# Substitutions in an antibody Fv against 5,10-methylenetetrahydrofolate reductase

The target was 5,10-methylenetetrahydrofolate reductase from Chelatococcus, possibly a single domain of it.

Target sequence: MPRKITIYHRSGATAELYTIDAREAVVGHPGEWSFQPFPAEKKQELAPEAKAGDEAAAGDKPRFVAVHRGKGSYSVMDGDKEVVEKLTKEEAEKKAAELNAAG

Starting Fv, numbered sequentially along each chain: VH: QVQLQQSGAELVKPGASVKLSCTPSGFTIATAEIQWVKQRPEQGLEWIGRIYALPGVIKYDPKFQGKATITADTSSNTAYLQLSSLTSEDTAVYYCASDLSKAGSDEYEDYWGQGTTVTVSS VL: DIEMTQSPSSLGVSVGEKVTMSCKSSQNLFYEEENEDLLAWYQQKPGQSPKLLIYWASTRDSGVPDRFTGTGSGTDFTLTISSVKAEDLAVYYCQQHNSRVYTFGAGTKLELK

Predicted starting complex, target first:
């Protein structure tokens, strides 16, 4: 079994999922779930919505993601591979967006 | 003190549906993953699917797509497995299981319910 | 889908003997992000629920005796019981977590003879 990580809802709620499932949840629900806490002014009430099957549409996820490495340093990840490193947060997020747009 | 309490045995007719329950004590389903596992008489374990009640993510083994429906109700702290269009092949023990490890832990806390026997007979 | 193949399907052994059983996956179970092989071993005694023995291919769960040893990596894994006890009568299952569908092997039944 993989380790669990914490993901954050825009409402301020948290969840703990196996890492592979957390990545799917964040990638599949951009702007709603994140690997980092949301700014406090954007909180929304979390509703429980556990329903029948969200079958994997495995090919629809954003490919490139900015990940914090500590001390304000960020990397751009392609799944489990680090494609760009030692960026500021703004640089990493912009680079990930550019790479996702290129296709 | 941590337990997964499952509902009682079911005797059902072919073509019917049945809904099995799994109720944790000592933790909430909102903080855990709940898995469902099937075991036919004298057969191996088959993974059916799992649910995270939060963030509401569900996955099934393709073999059980359309047969099994996994849900959770955080207000009653209960996960459910519904089986539809029952046949003799659905006669089995059904387990729920959960890992209560915390984020970042290197140790797992694996818990299994006692199982629910479903018997489909004409 | 990752297929899990266990062998043998059953084993007869005497108390005190060494037992080795195999689990093979159709795909590599190494998860680079965590640097671990996502393979677990479960024990199921007659009339009981399964119990976790080993995770990450080789890490014993809490309270599991040291006579149980998991080895292997990638696609080939082994559970060894160094000196079998009567209480070890069970079916042993491997399970992978390297995909979102957590596939079990068919099991290896351990019988005392």

All structures and outcomes here were computed, with predicted complexes scored at their interfaces, and none was measured.

## Heavy p.Arg50Asn + heavy p.Val57Ile + light p.Arg100Gln

This mutant ranked level with the starting design, which remained the reference. The neutral amides gave up two salt bridges, from heavy Arg50 to target Asp21 and from light Arg100 to target Glu24. Heavy Lys59 paired with Asp21 instead, and the larger heavy Ile57 reached target Ala25, perhaps offsetting the losses.

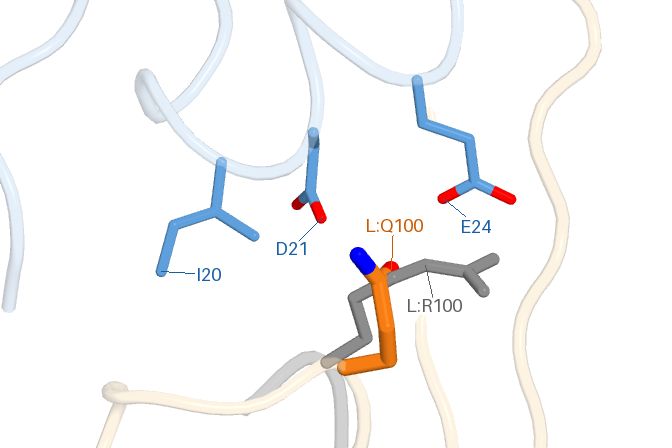
Light p.Arg100Gln near target Ile20, Asp21 and Glu24, with the old side chain gray, the new one orange and the target's residues blue. Throughout, dashed lines are the polar contacts of just the one model drawn; a bond that most other predictions lack is treated as absent in the text.

## Heavy p.Tyr52Asn + heavy p.Ser101Asp + heavy p.Tyr108Glu

The mutant was far inferior by the score and was discarded. No reliable pose emerged, so only the original contacts offer clues. Heavy Tyr52 had lain against target Leu17 and hydrogen-bonded to Tyr18 and Asp21. In CDR-H3, heavy Tyr108 had covered target Met1, and the heavy Ser101 backbone had bonded to target Lys4. Losing two aromatic rings together may have removed too much contact surface.

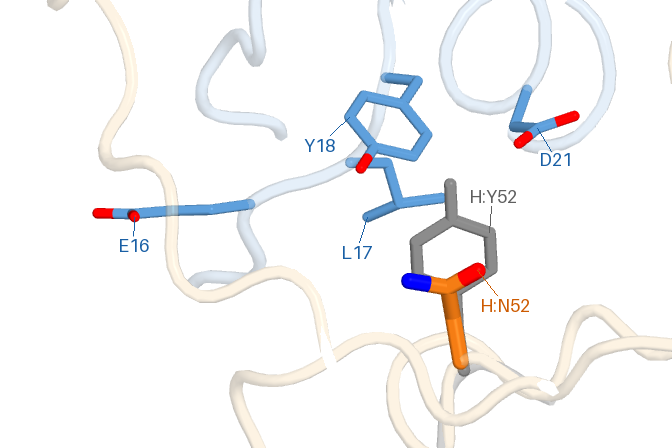
Heavy p.Tyr52Asn, overlaid on the earlier pose beside target Leu17, Tyr18 and Asp21.

## Heavy p.Glu33Tyr

Heavy p.Glu33Tyr was expected to enhance affinity greatly, and it became the reference. In CDR-H1, the glutamate had only grazed target Tyr18. Tyrosine packed against target Lys4, Leu17, Tyr18 and Asp21, hydrogen-bonding to Asp21 and the Tyr18 backbone. The pose shifted, and heavy Tyr52 gave up those same bonds for contacts with target Ala15 and the Glu16 backbone. A ring tipped with a hydroxyl seems well suited to this mixed greasy and polar patch.

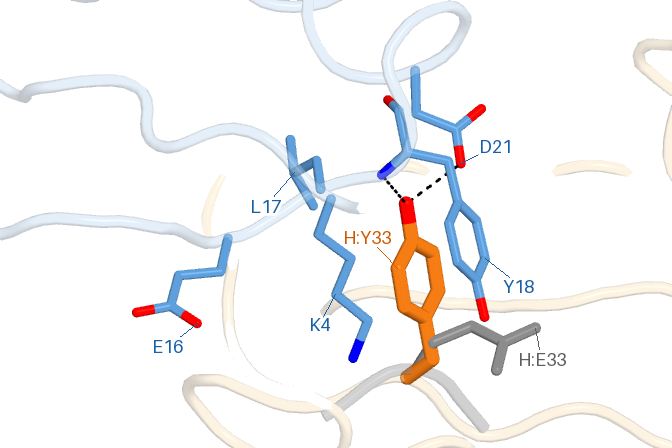
Heavy p.Glu33Tyr among target Lys4, Leu17, Tyr18 and Asp21.

## Heavy p.Ala103Lys + heavy p.Glu107Trp + light p.Glu36Gln

Ranking far lower, this mutant was dropped. Heavy Lys103 kept alanine's contacts with target Lys4, Ile5 and Glu16, heavy Trp107 found no stable partner, and light position 36 still only brushed target Arg3. The pose moved, but the contacts did not explain so large a loss.

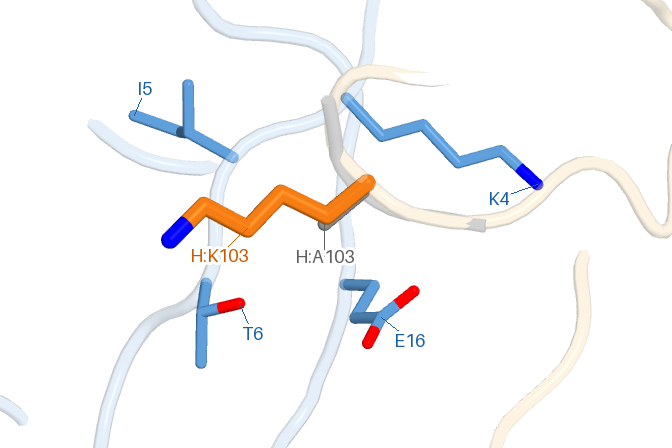
Heavy p.Ala103Lys beside target Lys4, Ile5 and Glu16.

## Heavy p.Leu54Arg + light p.Leu38Tyr + light p.Arg60Tyr + light p.His97Tyr

The score was essentially unchanged, and the reference stayed. Heavy Arg54 rested on target Trp33 and light Tyr38 on target Pro2, as the leucines had. Light Tyr97 traded histidine's hydrogen bond to the target Met1 backbone for added packing on Pro2, while light position 60 remained out of contact. The larger side chains seemed to fit without adding much.

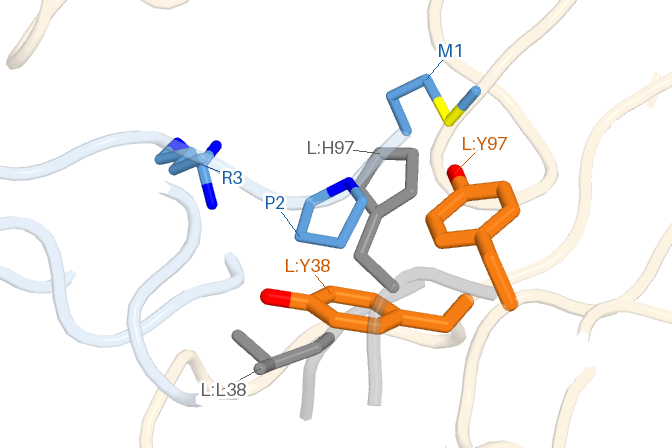
Light p.His97Tyr and p.Leu38Tyr around target Met1, Pro2 and Arg3.

## Heavy p.Tyr52Asn + heavy p.Gly104Pro + light p.Glu34Asp

These substitutions were expected to reduce affinity and were not kept. Heavy Asn52 still touched target Leu17 but lost Ala15 and Glu16. Heavy Pro104, which has no backbone NH, lost glycine's backbone hydrogen bond with target Lys4. The shorter light Asp34 stayed against target Arg3 without the salt bridge. Any of these losses could have contributed.

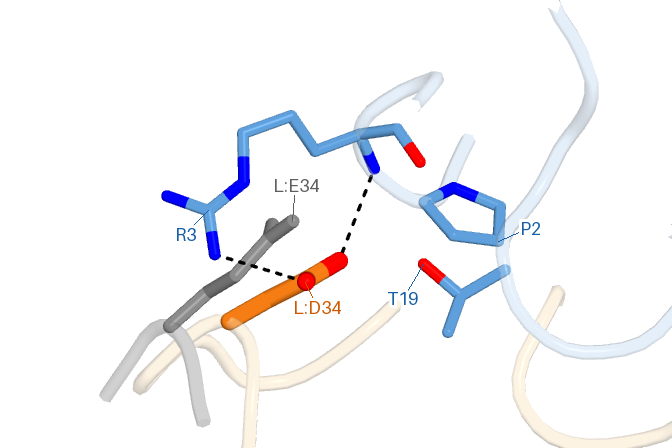
Light p.Glu34Asp near target Pro2, Arg3 and Thr19.

## Heavy p.Ser101Arg + heavy p.Tyr108Phe + light p.Glu34Phe + light p.Glu36Gly

This combination ranked much lower and was set aside. Two acids beside target Arg3 disappeared, along with light Glu34's salt bridge and hydrogen bond. In a shifted pose, heavy Arg101 paired with target Glu16 but lost its backbone bond to Lys4, and heavy Phe108 moved from target Met1 to Lys4. Heavy Ala103 also lost its contacts, suggesting that CDR-H3 had been unseated.

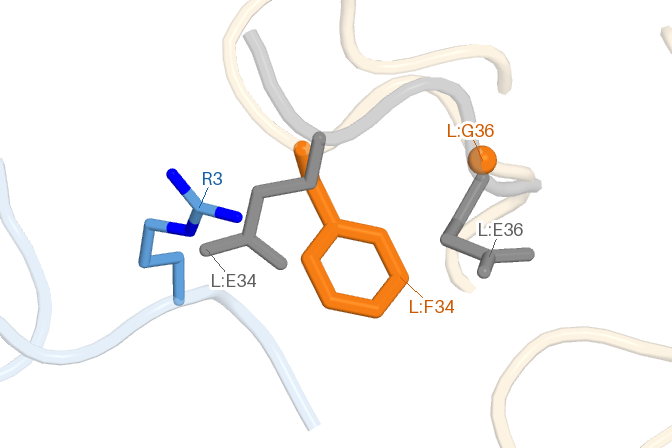
Light p.Glu34Phe and p.Glu36Gly beside target Arg3.

## Light p.Arg100Lys

Light p.Arg100Lys ranked about the same, leaving the reference in place. Like arginine, lysine packed against target Ile20 and formed a salt bridge with Glu24. Either long, positive side chain apparently suited this CDR-L3 position facing the target's helix.

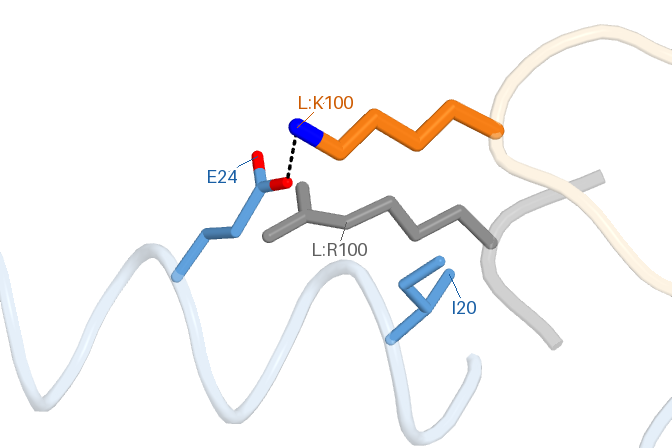
Light p.Arg100Lys next to target Ile20 and Glu24.

## Heavy p.Tyr33Gly

By the score, heavy p.Tyr33Gly was inferior, so tyrosine stayed. Without a side chain, the position lost its hold on target Lys4, Leu17, Tyr18 and Asp21. Heavy Tyr52 returned to Tyr18 and Asp21 but left target Ala15 and Glu16, suggesting that one tyrosine could not cover both patches.

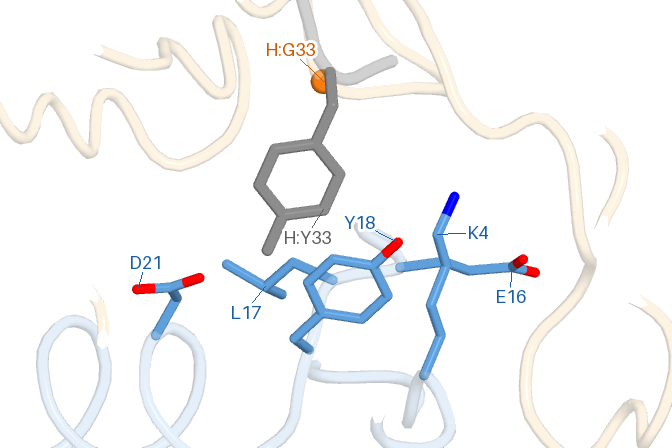
Heavy p.Tyr33Gly facing target Lys4, Leu17, Tyr18 and Asp21.

## Heavy p.Gly56Leu + light p.Glu34Asp + light p.Arg100Lys + light p.Tyr102Phe

The mutant ranked higher, and all four substitutions entered the reference. Light Phe102 packed against target Pro2 and Tyr18, which tyrosine had only skimmed. Light Asp34 exchanged its salt bridge to target Arg3 for further hydrogen bonds, to Arg3 and Thr19. Light Lys100 lost the bridge to target Glu24, and heavy Leu56 made no steady contact. Closer packing and the new bonds may have helped, although no single substitution could be credited.

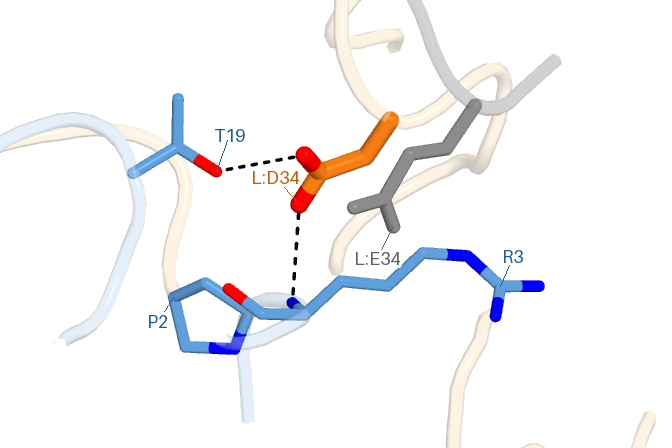
Light p.Glu34Asp with target Pro2, Arg3 and Thr19.

## Heavy p.Tyr33Glu + heavy p.Lys102Phe + heavy p.Ala103Pro

Affinity was expected to fall, and the reference was retained. Heavy Glu33 kept contact with target Tyr18 but lost Lys4 and Leu17, and it placed a negative charge near target Asp21. Heavy Pro103 packed as alanine had, without the backbone bond to target Glu16. New contacts from heavy Phe102 to target His68 and Gly70 apparently could not compensate.

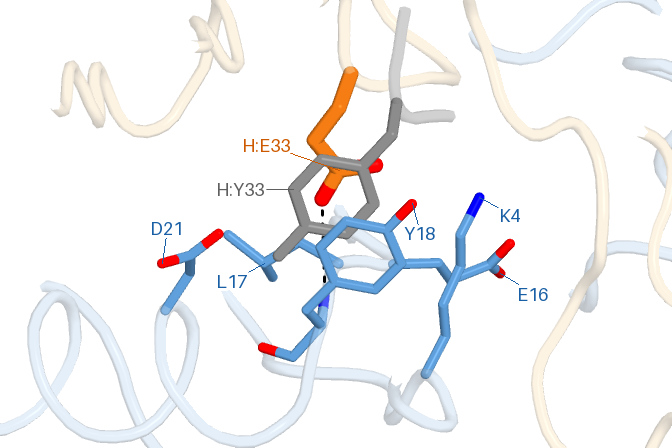
Heavy p.Tyr33Glu near target Lys4, Leu17, Tyr18 and Asp21.

## Light p.His97Val

Light p.His97Val made no appreciable difference to the score and was not adopted. Valine preserved the packing against target Met1 and Pro2. Histidine's hydrogen bond to the Met1 backbone vanished, as did heavy Tyr108's bonds to both residues, so these bonds seemed dispensable.

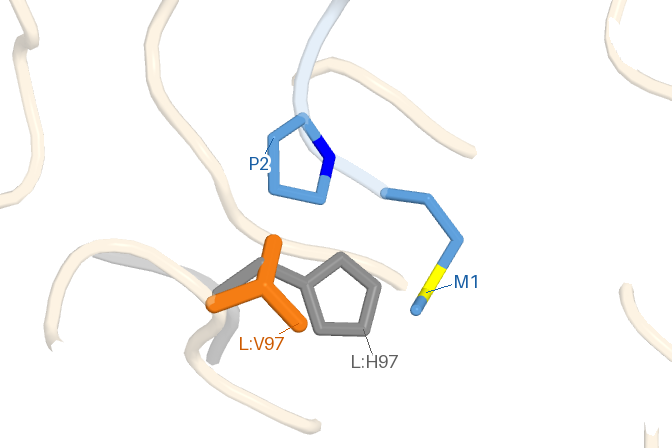
Light p.His97Val against target Met1 and Pro2.

## Heavy p.Tyr33Phe + heavy p.Pro55Val + heavy p.Ser105Ile + light p.Glu36Phe

A large drop in expected affinity ruled this mutant out. Its pose was too uncertain to interpret. The substitutions removed heavy Tyr33's hydroxyl, light Glu36's salt bridge to target Arg3, and the heavy Pro55 ring that had nestled among target Ile7, Leu17, Ala25 and Trp33. Heavy Ser105 had only grazed Arg3. Their separate effects could not be told apart.

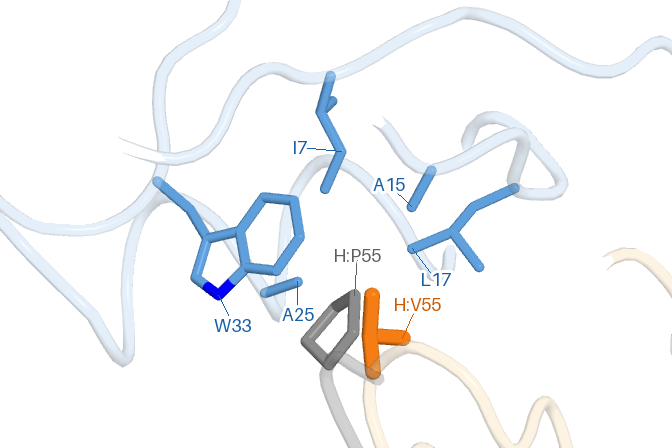
Heavy p.Pro55Val, overlaid on the earlier pose among target Ile7, Leu17, Ala25 and Trp33.

## Heavy p.Tyr33Glu + light p.Glu33Lys + light p.His97Asp

This mutant was inferior by the score and went no further. Heavy Glu33 again sat near target Asp21, while light Lys33 replaced a salt bridge to target Arg23 with a close approach of two positive charges. Light Asp97 kept histidine's contacts. Repulsion at two sites, together with the missing tyrosine ring, was a plausible cause.

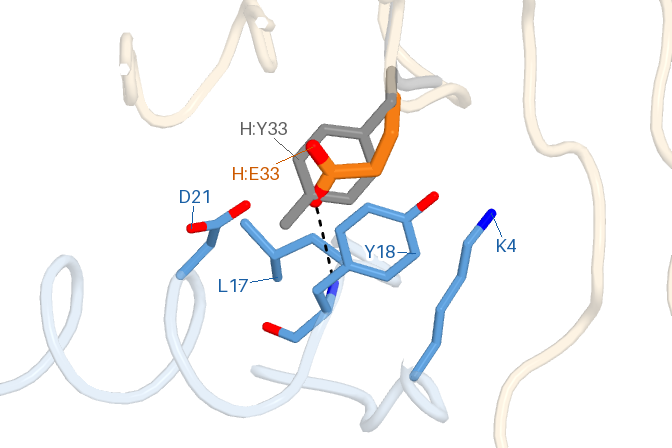
Heavy p.Tyr33Glu beside target Lys4, Leu17, Tyr18 and Asp21.

## Heavy p.Pro55Leu + heavy p.Asp106Lys + heavy p.Asp110Glu

The reference held, as this mutant ranked lower. Heavy Leu55 kept only target Trp33 among proline's four partners, suggesting that the compact ring fitted better. Reversing the charge at heavy position 106 broke its salt bridge with target Arg3. Heavy position 110 remained at the fringe of target Met1.

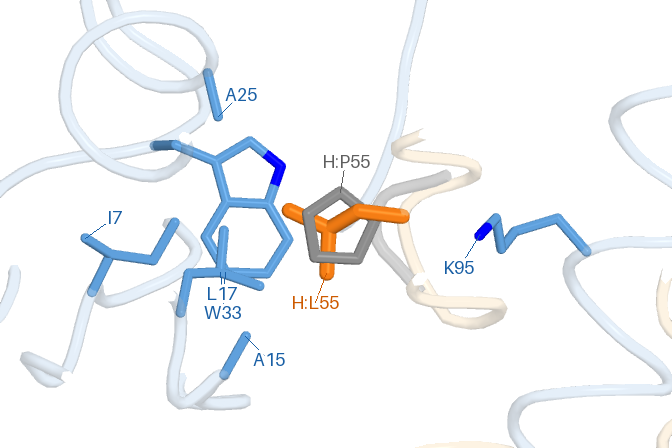
Heavy p.Pro55Leu near target Ile7, Leu17, Ala25 and Trp33.

## Heavy p.Tyr33Glu + heavy p.Val57Ile + light p.His97Gln + light p.Lys100Arg

Expected affinity declined, and nothing was carried forward. Heavy Glu33 retained only packing on target Tyr18, and the pose shifted, with heavy Tyr52 returning to target Tyr18 and Asp21. Heavy Ile57 and light Gln97 kept their predecessors' contacts, and light Arg100 regained the bridge to target Glu24. The lost tyrosine was therefore the likeliest cause.

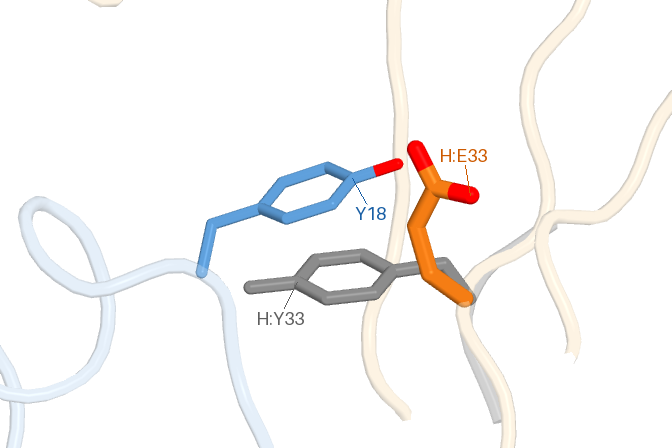
Heavy p.Tyr33Glu against target Tyr18.

## Heavy p.Thr28Asp + heavy p.Tyr33Glu + heavy p.Leu54Phe

This set ranked below the reference and was rejected. Heavy Glu33 formed a salt bridge with target Lys4 and stayed on Tyr18, but lost Leu17 and Asp21. Heavy Phe54 packed against target His9 and Trp33, where leucine had made little contact, and heavy position 28 stayed clear of the target. Even with a charge partner, glutamate seemed a poor substitute for the ring.

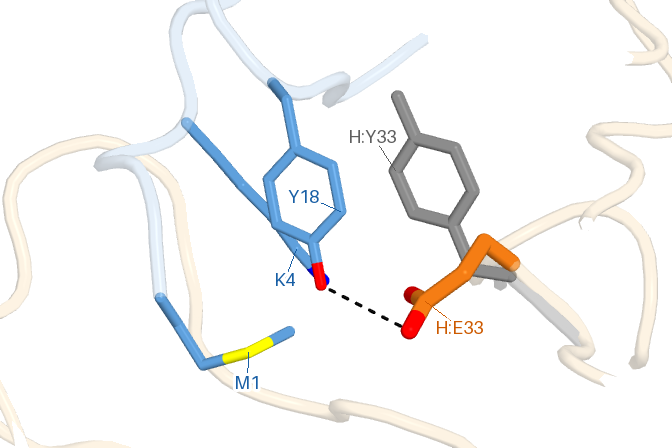
Heavy p.Tyr33Glu with target Met1, Lys4 and Tyr18.

## Heavy p.Leu54Phe + light p.Tyr31Ser + light p.His97Val

Superior by the score, this mutant became the reference. Heavy Phe54 again packed against target His9 and Trp33, now with heavy Tyr33 intact. Light Ser31 gave up tyrosine's contacts with target Thr19 and Ile20, and light Val97 kept the packing on target Met1 and Pro2 without the hydrogen bond. Since valine alone had been neutral, the new aromatic contact was a plausible source of the gain, though it was never isolated.

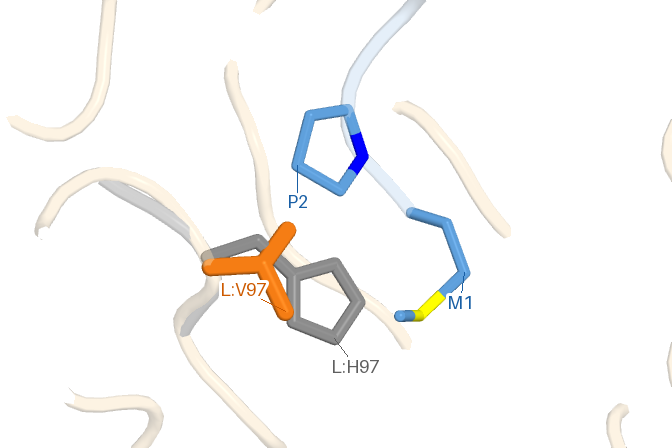
Light p.His97Val beside target Met1 and Pro2.

## The resulting design and the target's preferences

That last reference was the best design overall, ranking far above the start with a confidently predicted interface. It carried heavy p.Glu33Tyr + p.Leu54Phe + p.Gly56Leu and light p.Tyr31Ser + p.Glu34Asp + p.His97Val + p.Arg100Lys + p.Tyr102Phe.

Final sequence: VH: QVQLQQSGAELVKPGASVKLSCTPSGFTIATAYIQWVKQRPEQGLEWIGRIYAFPLVIKYDPKFQGKATITADTSSNTAYLQLSSLTSEDTAVYYCASDLSKAGSDEYEDYWGQGTTVTVSS VL: DIEMTQSPSSLGVSVGEKVTMSCKSSQNLFSEEDNEDLLAWYQQKPGQSPKLLIYWASTRDSGVPDRFTGTGSGTDFTLTISSVKAEDLAVYYCQQVNSKVFTFGAGTKLELK

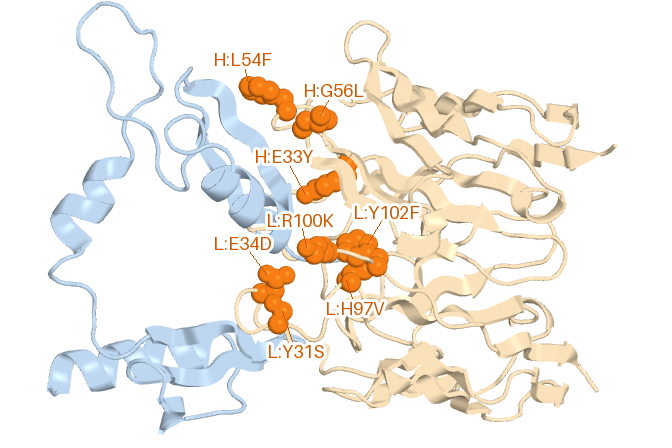
The final complex, with the target pale blue, the binder pale orange and the side chains that differ from the start as orange spheres.

The predictions most clearly favored tyrosine at heavy position 33, packing on target Lys4, Leu17 and Tyr18 while hydrogen-bonding to Asp21. Every mutant that replaced it ranked lower.

The other preferences were less certain, resting mostly on combined substitutions. Along the target's strands, the predictions favored rings in CDR-H2: heavy Tyr52 on Ala15 and Leu17, Phe54 on His9 and Trp33, and Pro55 between Ile7 and Trp33. In CDR-H3, they favored small residues at heavy positions 101 and 103, whose backbones bonded to target Lys4 and Glu16.

Target Met1 and Pro2 were covered by light Leu38, Val97 and Phe102 and heavy Tyr108, with position 97 tolerating varied chemistry. Acids suited target Arg3 (heavy Asp106, light Asp34 and Glu36) and Arg23 (light Glu33), whereas the salt bridges from heavy position 50 and light position 100 appeared replaceable.

The changes to avoid, by these predictions, were stripping the heavy-chain tyrosines, replacing heavy Pro55, putting proline or long side chains where CDR-H3 bonds through its backbone, and removing or reversing the negative charges around the target's arginines.